# Fitting an antibody to the charged loops of DOPA 4,5-dioxygenase

This site on DOPA 4,5-dioxygenase is mostly loop, with charged side chains set among prolines, glycines and exposed backbone. Water already satisfies the polar groups, so a binder has to replace the hydrogen bonds it displaces while also fitting the nonpolar patches between them.

The binder is an antibody Fv, and a script chooses its mutations. All structures and binding outcomes here are predictions, with no experimental measurements behind them.

Target sequence: MTPTPRIKGFHAHVYFDAASLDQARELCEEAARRFPLKMGRVHEKPVGPHPDWSCQLAFKPELFGEVIPWLALHRDGLTVLVHPITGSDLRDHRDYPMWMGAIRPLDLSCLEDGEIEYEL

Starting Fv: VH: EVQLVQSGAEVKKPGESLKISCKGSGYKFIMFYVGWVRQMPGKGLEWMGYIFALRGFTRYSEKFKVQVTISADKSISTAYLQWSSLKASDTAMYYCARLNNETDRSDYFDVWGQGTLVTVSS VL: DIVMTQTPLSLSVTPGQPASISCRSSQSLVDSNGNIYLHWYLQKPGQSPQLLIYEASNRFSGVPDRFSGSGSGTDFTLKISRVEAEDVGVYYCMQDFETPYTFGQGTKVEIK

Co-folded model of the target and the binder:
């Protein structure tokens, strides 16, 4: 039986396209104003495993119970991928994804299998 | 060592087709965008477009979008720049370059190929 | 398209003396998080461009500390504190705030 990995934090990826870019930017900026999280670049292209344009919000586990319900109520139709940070990008996206809205096809072939060091 | 190695110099006539290559090594090719940059003789640098081989996603500068095709073959870690009909004004040095893929960083070119000189003359 | 304007276009420097290159963008290159989308490259004679400075002020790995970058908004500067013979070439600023990515015209640095 494989040990359950420790959760070091969470990523929430807000997905969007050219038509919803302004909406997604405003959602992520408001989240960053309300919570002590790190907002990444608003990507206007696919990056990593993500099929859509996206923006990453990174936060510590203590904020999960505040950030996630707020996103659920304010995403207003935008799809959000949430996954824990456990030390393996592949494991986190393959085994532990949580979706608000439509499940989107991640391409995991770009992710490495193995432990990596994270900073939030 | 991370490298981008481009195909050799080309001498062509107007109207001929051409496909030049850029092979990545020393890194996981599908994790990075590869861009193409033109430098006309004695001139500066012009971004032409890029490709993300994982998804086949391309974006072109408007100036170049009907003039060239950017493609990739991820099985051999190679990006391509292709003309269906060359013009004398296509005479230039063409560089491929890798965009960094650090999470939440800007898009800058951290590794460059050696360049491919294309000469189109009658 | 964002227009990038470099001054001067040519610079002749006595070895060991400082050099300064200006880059101005037609719109701000700073996002709402304060991130700066301006980078500097050097193309030495007969070589490919190489990255010097990313995000206005961060030296890329292996770049000597005599190179420094500064600026925000629309105005950016690359400084070389003591020019050496190996610093000869053409310096380009580039923005990635939006596509198409655009470069300045280049500043040719020569030793006199």
């Amino acid at each position: 039986m494989t040990p359950t990995p420790r959760i070091k934090g969470f990523h929430a990826h807000v997905y969007f396209d050219a038509a919803s870019l302004d909406q997604a930017r405003e959602l992520c900026e408001e989240a960053a104003r309300r919570f002590p999280l790190k907002m990444g670049r608003v990507h206007e292209k696919p990056v990593g495993p993500h099929p859509d344009w996206s923006c990453q919000l990174a936060f510590k586990p203590e904020l999960f119970g505040e950030v996630i319900p707020w996103l659920a109520l304010h995403r207003d139709g935008l799809t959000v991928l949430v996954h824990p940070i456990t030390g393996s990008d592949l494991r986190d996206h393959r085994d532990y994804p949580m979706w608000m809205g439509a499940i989107r096809p991640l391409d995991l072939s770009c992710l490495e299998d193995g432990e990596i060091e994270y900073e939030l | 060592e991370v490298q981008l190695v481009q195909s050799g110099a080309e001498v062509k006539k107007p109207g001929e087709s051409l496909k030049i290559s850029c092979k990545g090594s020393g890194y996981k090719f599908i994790m990075f965008y590869v861009g193409w940059v033109r430098q006309m003789p004695g001139k500066g640098l012009e971004w032409m477009g890029y490709i993300f081989a994982l998804r086949g996603f391309t974006r072109y500068s408007e100036k170049f979008k009907v003039q060239v095709t950017i493609s990739a073959d991820k099985s051999i870690s190679t990006a391509y720049l292709q003309w269906s009909s060359l013009k004398a004004s296509d005479t230039a040095m063409y560089y491929c370059a890798r965009l960094n893929n650090e999470t939440d960083r800007s898009d800058y070119f951290d590794v460059w190929g050696q360049g491919t000189l294309v000469t189109v003359s009658s | 398209d964002i227009v990038m304007t470099q001054t001067p276009l040519s610079l002749s420097v006595t070895p060991g003396q400082p050099a300064s290159i200006s880059c101005r963008s037609s719109q701000s290159l700073v996002d709402s998080n304060g991130n700066i989308y301006l980078h500097w490259y050097l193309q030495k004679p007969g070589q490919s461009p190489q990255l010097l400075i990313y995000e206005a002020s961060n030296r890329f790995s292996g770049v000597p500390d005599r190179f420094s970058g500064s600026g925000s908004g629309t105005d950016f500067t690359l400084k070389i504190s003591r020019v050496e013979a190996e610093d000869v070439g053409v310096y380009y600023c580039m923005q990635d705030f939006e596509t198409p990515y655009t470069f300045g015209q280049g500043t040719k640095v020569e030793i006199k």

H: and L: mark the binder's heavy and light chains, and unprefixed residues belong to the target. Numbering is sequential along each chain. Every step is built on and compared with the incumbent, the best design so far.

## Around R41 and K45

Step 1 combines H:I30L, H:Y33I, H:D107Y and L:F97L. H:I30 rests on S109, while H:Y33 lies against K45 and P46 and hydrogen-bonds to the P46 backbone. H:D107 forms salt bridges with R41 and K45, and L:F97 grazes R41.

The variant is far less likely to bind, by the model, and is dropped. It yields no reliable structure to inspect. Removing an acid from between two basic residues is a plausible cost, but any of the mutations could contribute.

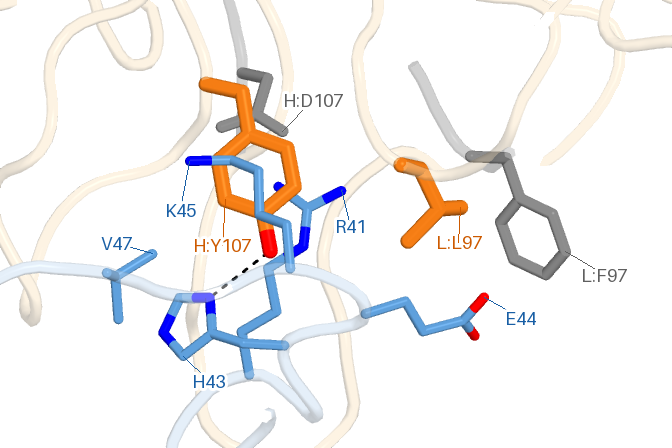
H:D107Y and L:F97L near R41 and K45, with old side chains gray, new ones orange and target residues blue. Here and below, any dashes link polar atoms that lie close in one sampled model; the discussion ignores those that don't recur across predictions.

Step 2 tries H:D107Y with H:Y50D, H:F57W and L:D96E. Alongside the salt bridges of H:D107, H:Y50 touches K45, H:F57 covers K45 and P46, and L:D96 holds R41 through a salt bridge and a backbone hydrogen bond.

This set is predicted to diminish binding sharply, so the start remains the incumbent. Again the model cannot place the binder reliably. Suspicion falls on the shared H:D107Y, although neither step isolates it.

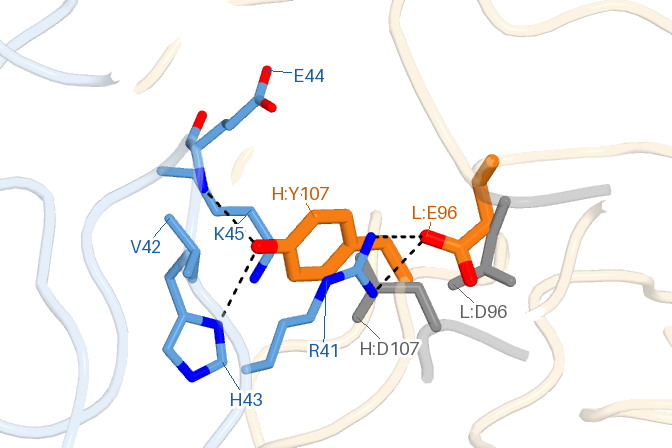
H:D107Y and L:D96E beside the target stretch from R41 to K45.

Step 3 makes a single mutation in CDR-H3, H:S106Y, where the serine only brushes R41.

It is predicted to boost binding and is kept. The tyrosine also makes little contact, but neighbouring H:R105 gains a backbone hydrogen bond to R41. The benefit may be indirect, with the bulky ring favoring a loop shape that presents its backbone to the target.

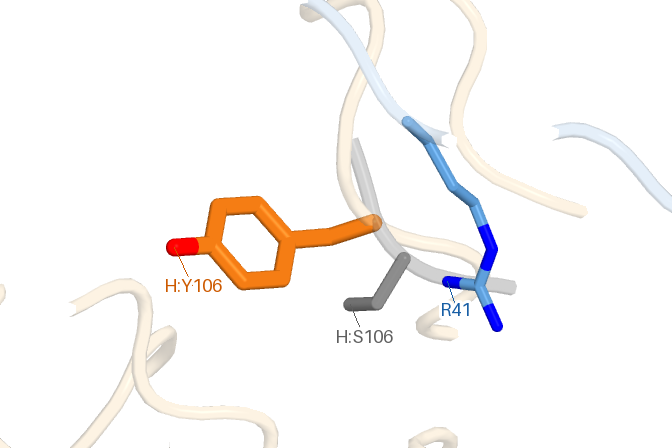
H:S106Y next to R41.

## The flanks and the basic centre

Step 4 brings H:K28R, L:S32H, L:N33V and L:D96G. H:K28 hydrogen-bonds to the backbone of S109 and L111 and touches C110. L:S32 hydrogen-bonds to E29, L:N33 contacts M39, and L:D96 pairs with R41.

By the model, this variant is much less likely to bind, and it is discarded. H:R28 gains a salt bridge to E112, but L:H32 touches E29 without a hydrogen bond, and L:G96 keeps only its backbone bond to R41. The H:R105 bond to R41 also disappears. A looser hold on R41 may outweigh the new charge pair.

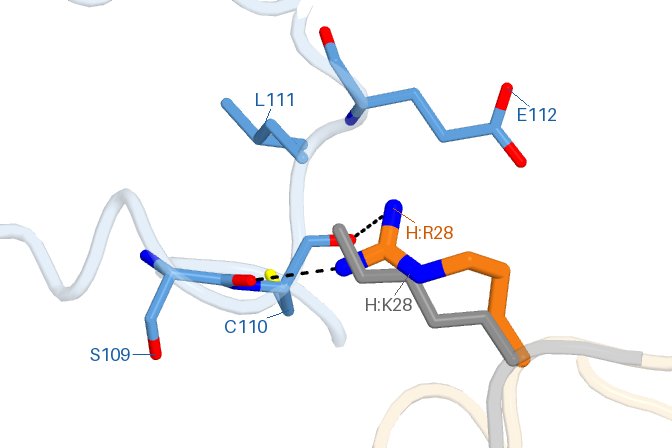
H:K28R with S109, C110, L111 and E112.

Step 5 lengthens two polar side chains through H:D107E and L:S32N. The aspartate bridges R41 and K45, and the serine bonds to E29.

The pair is predicted to boost binding and joins the incumbent. Both positions keep their polar interactions and add packing, H:E107 against R41 and L:N32 against E29, although L:Y37 loses its contact with R41. Extra reach with similar chemistry may explain the gain, which cannot be assigned to either mutation alone.

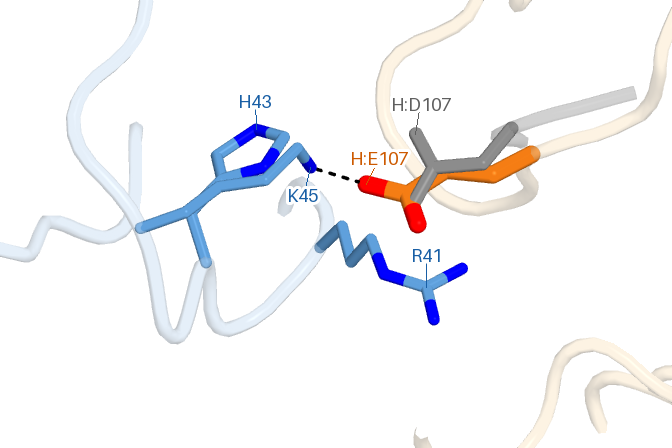
H:D107E among R41, H43 and K45.

## CDR-H2 and CDR-H3

Step 6 pairs H:L54E with H:D104E. The leucine sits against the target's D107 and C110. H:D104 touches G40, bonds backbone to backbone with R41, and hydrogen-bonds to Q56.

The result is less likely to bind, by the model, and is set aside. H:E54 puts a negative charge near the target's D107, while H:E104 trades the old contacts for a salt bridge with K38. Both repulsion and lost hydrogen bonds are plausible costs. Even aspartate to glutamate can redirect a side chain.

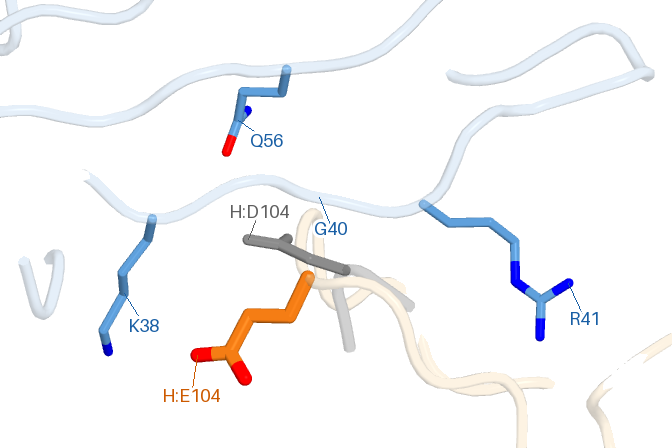
H:D104E with K38, G40, R41 and Q56.

Step 7 introduces H:Y50D and H:R105D. The tyrosine lies against K45, and the arginine touches R41 and bonds to it through its own backbone.

These mutations are predicted to diminish binding greatly, and neither is kept. H:D105 still bonds to R41 and now touches G40, but H:D50 has no lasting target contact, and H:R59 leaves the E44 backbone to sit near the like-charged K45. Adding acids near a basic patch apparently cannot make up for the lost ring.

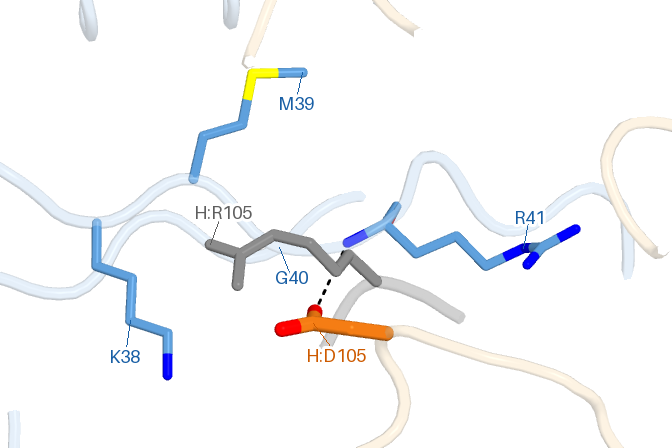
H:R105D alongside K38, M39, G40 and R41.

Step 8 makes two reversions, H:Y106S and H:E107D. The tyrosine skims R41, while the glutamate rests on R41 and bridges it and K45.

The model rates this variant far less likely to bind, so the incumbent stands. The salt bridges survive, but the glutamate's packing and the H:R105 backbone bond to R41 go. That bond appears with H:Y106 in step 3, which supports a loop-shaping role for the tyrosine.

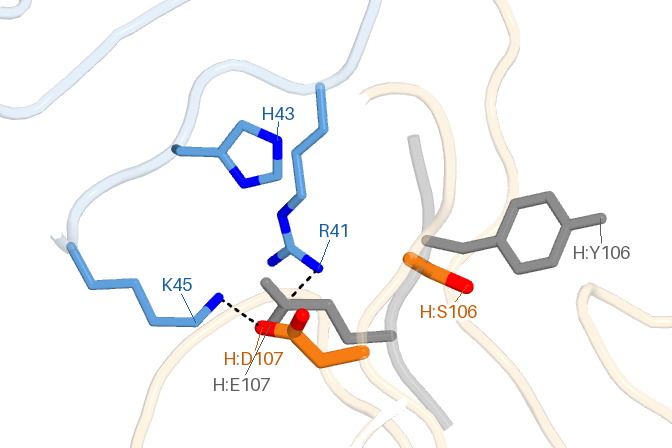
H:E107D and H:Y106S near R41, H43 and K45.

## The proline-rich loop

Step 9 shortens two side chains with H:M31A and H:R55V. The methionine contacts C110. The arginine lies on P46 and P51 and hydrogen-bonds to the backbone of P49 and H50.

This design is more likely to bind, by the model, and becomes the incumbent. H:A31 still reaches C110, and H:V55 retains only P46. Elsewhere, H:D104 gains a hydrogen bond to H43 and H:R105 meets G40. The local contacts do not explain the gain, though having fewer flexible side chains to immobilize might help.

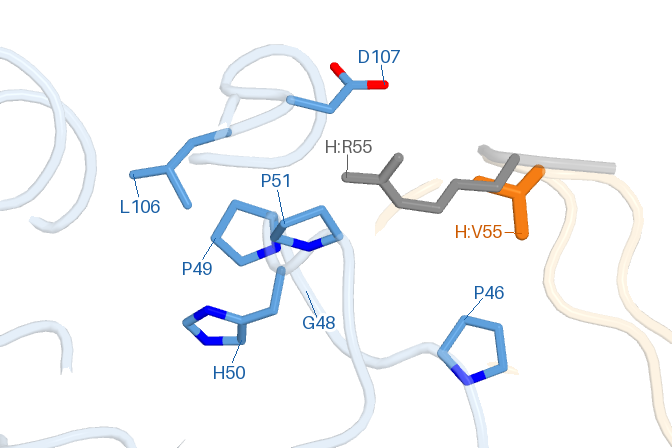
H:R55V facing P46, P49, H50 and P51.

Step 10 combines H:V55Y, H:R105I, H:E107D and L:N33Q. Beforehand, H:V55 touches P46, H:R105 contacts G40 and R41, H:E107 bridges R41 and K45, and L:N33 only grazes E29, A32 and M39.

The combination is predicted to boost binding, and all four mutations carry forward. H:Y55 spreads across P46, P49, H50, P51 and the target's D107, hydrogen-bonding to the backbone of P49 and D107. H:I105 and H:D107 preserve their predecessors' polar contacts, L:Q33 settles on M39, and H:K28 gains a salt bridge to E112. Aromatic rings pack well against prolines, making the tyrosine an attractive explanation, but its effect is not isolated.

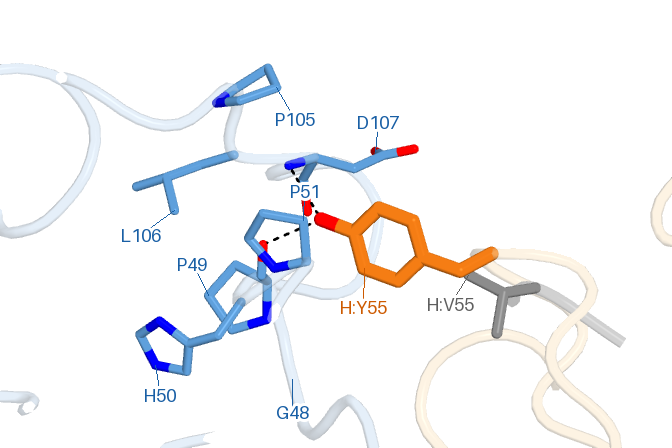
H:V55Y with the target's P49, H50, P51 and D107.

## The neighbours of K45

Step 11 tests H:A31I and H:D107S. The alanine now scarcely reaches C110, and the aspartate pairs with R41 and K45.

By the model, the variant is far less likely to bind, and it is rejected. H:I31 packs against C110, but H:S107 forms neither salt bridge, and H:K28 loses E112. Together with steps 1 and 2, this suggests that heavy position 107 needs a negative charge.

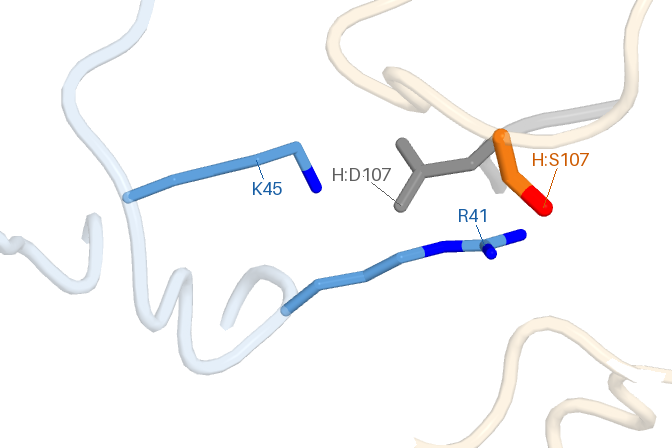
H:D107S beside R41 and K45.

Step 12 makes H:Y50A and L:E98R. The tyrosine leans on K45, while the glutamate has only marginal contact with R41.

The pair is predicted to diminish binding and is not retained. Neither new residue holds a steady target contact. As in step 7, losing the ring against the lysine's hydrocarbon stem is a likely cost, and reversing a charge near R41 may add to it.

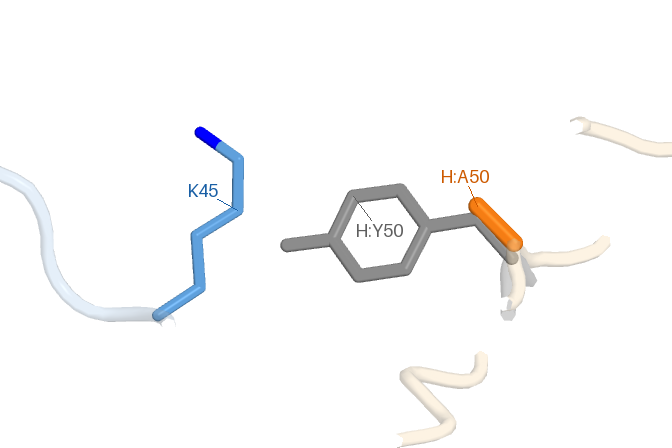
H:Y50A next to K45.

## The stretch from G40 to H43

Step 13 combines H:F57L, H:D104M, L:Y37H and L:D96T. H:F57 covers K45 and P46. H:D104 hydrogen-bonds to H43 and the R41 backbone and touches Q56. L:Y37 brushes R41, and L:D96 forms a salt bridge with it.

This variant is much less likely to bind, by the model, and the incumbent stays. No dependable structure emerges. Removing two acids that engage R41 could be responsible, but that inference rests on the old contacts alone.

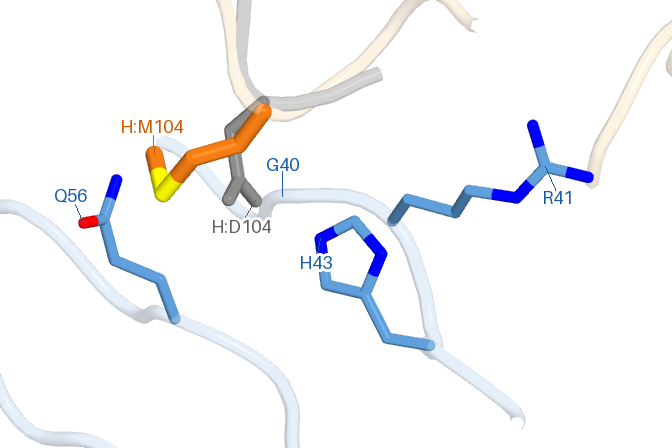
H:D104M near G40, R41, H43 and Q56, with the variant laid onto the earlier design's pose.

Step 14 tries H:L54G, H:D104N, H:D107E and L:Q33N. H:L54 contacts the target's D107 and C110, H:D104 engages R41, H43 and Q56, H:D107 bridges R41 and K45, and L:Q33 rests on M39.

The set is predicted to diminish binding and is dropped. H:G54 and L:N33 hardly reach the target, H:N104 keeps only part of the aspartate's network, and H:F52 loses P46 and V47. H:E107 retains its salt bridges and also features in earlier incumbents, so the other mutations seem likelier causes.

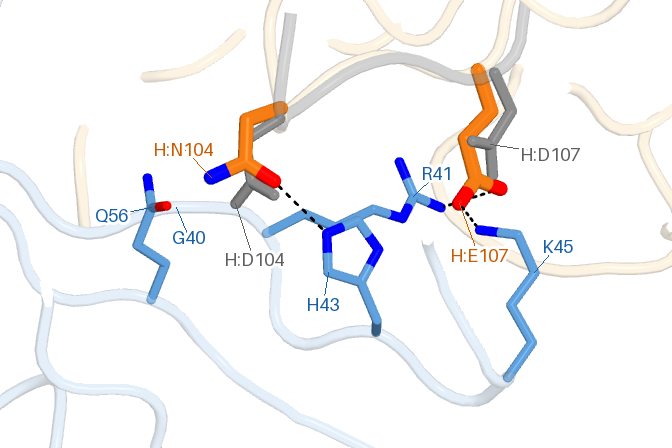
H:D104N and H:D107E with R41, H43, K45 and Q56.

Step 15 brings H:Y33F, H:D104K, L:Y37L and L:F97L. H:Y33 lies on K45 and P46 and bonds to the P46 backbone, while H:D104 engages R41, H43 and Q56. L:Y37 skims R41, and the L:F97 backbone hydrogen-bonds to it.

The model makes this variant far less likely to bind, leaving the incumbent in place. The light-chain contacts persist, but H:F33 lacks the hydrogen bond to P46, and H:K104 keeps only a backbone bond to H43. The lost heavy-chain hydrogen bonds probably matter, as may a new positive charge near R41.

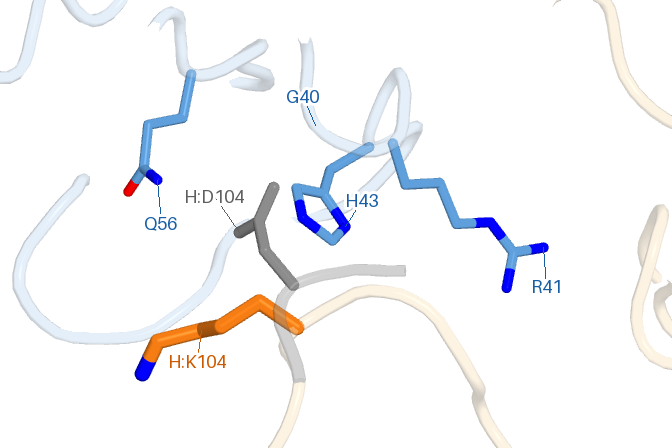
H:D104K among G40, R41, H43 and Q56.

## The whole interface

The best design is the one from step 10, which is far more likely to bind than the start, by the model. It carries H:M31A, H:R55Y, H:R105I, H:S106Y, L:S32N and L:N33Q, and its interface is predicted with confidence.

Final Fv: VH: EVQLVQSGAEVKKPGESLKISCKGSGYKFIAFYVGWVRQMPGKGLEWMGYIFALYGFTRYSEKFKVQVTISADKSISTAYLQWSSLKASDTAMYYCARLNNETDIYDYFDVWGQGTLVTVSS VL: DIVMTQTPLSLSVTPGQPASISCRSSQSLVDNQGNIYLHWYLQKPGQSPQLLIYEASNRFSGVPDRFSGSGSGTDFTLKISRVEAEDVGVYYCMQDFETPYTFGQGTKVEIK

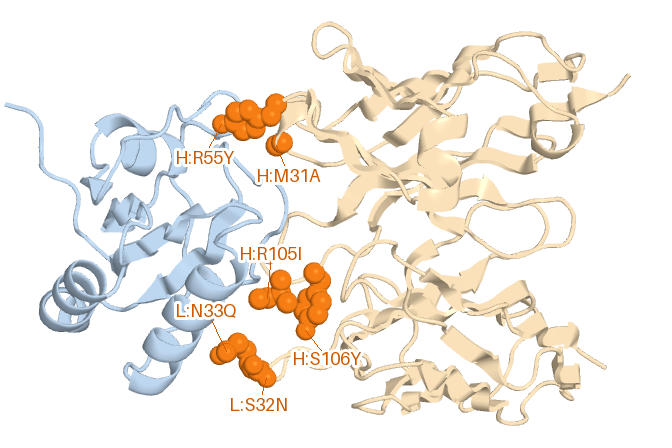
The final complex, with the target pale blue, the binder pale orange and side chains that differ from the start as orange spheres.

The predictions favor precisely placed acids around R41, H43 and K45: aspartate or glutamate at H:107, aspartate at L:96, and aspartate at H:104 for its hydrogen bonds. Tyrosine at H:106, the only mutation tested alone, appears to support this region indirectly.

They also favor aromatic rings along K45 to P51, supplied by H:Y33, H:Y50, H:F52, H:Y55 and H:F57. On the flanks, the preferred design sets nonpolar H:L54 against C110, basic H:K28 near E112, and the amides L:N32 and L:Q33 against E29 and M39.

The warnings come from combined mutations and are therefore less certain. The predictions argue against neutralizing the central acids, replacing H:D104 even conservatively, removing the ring at H:50, or placing an acid beside the target's D107.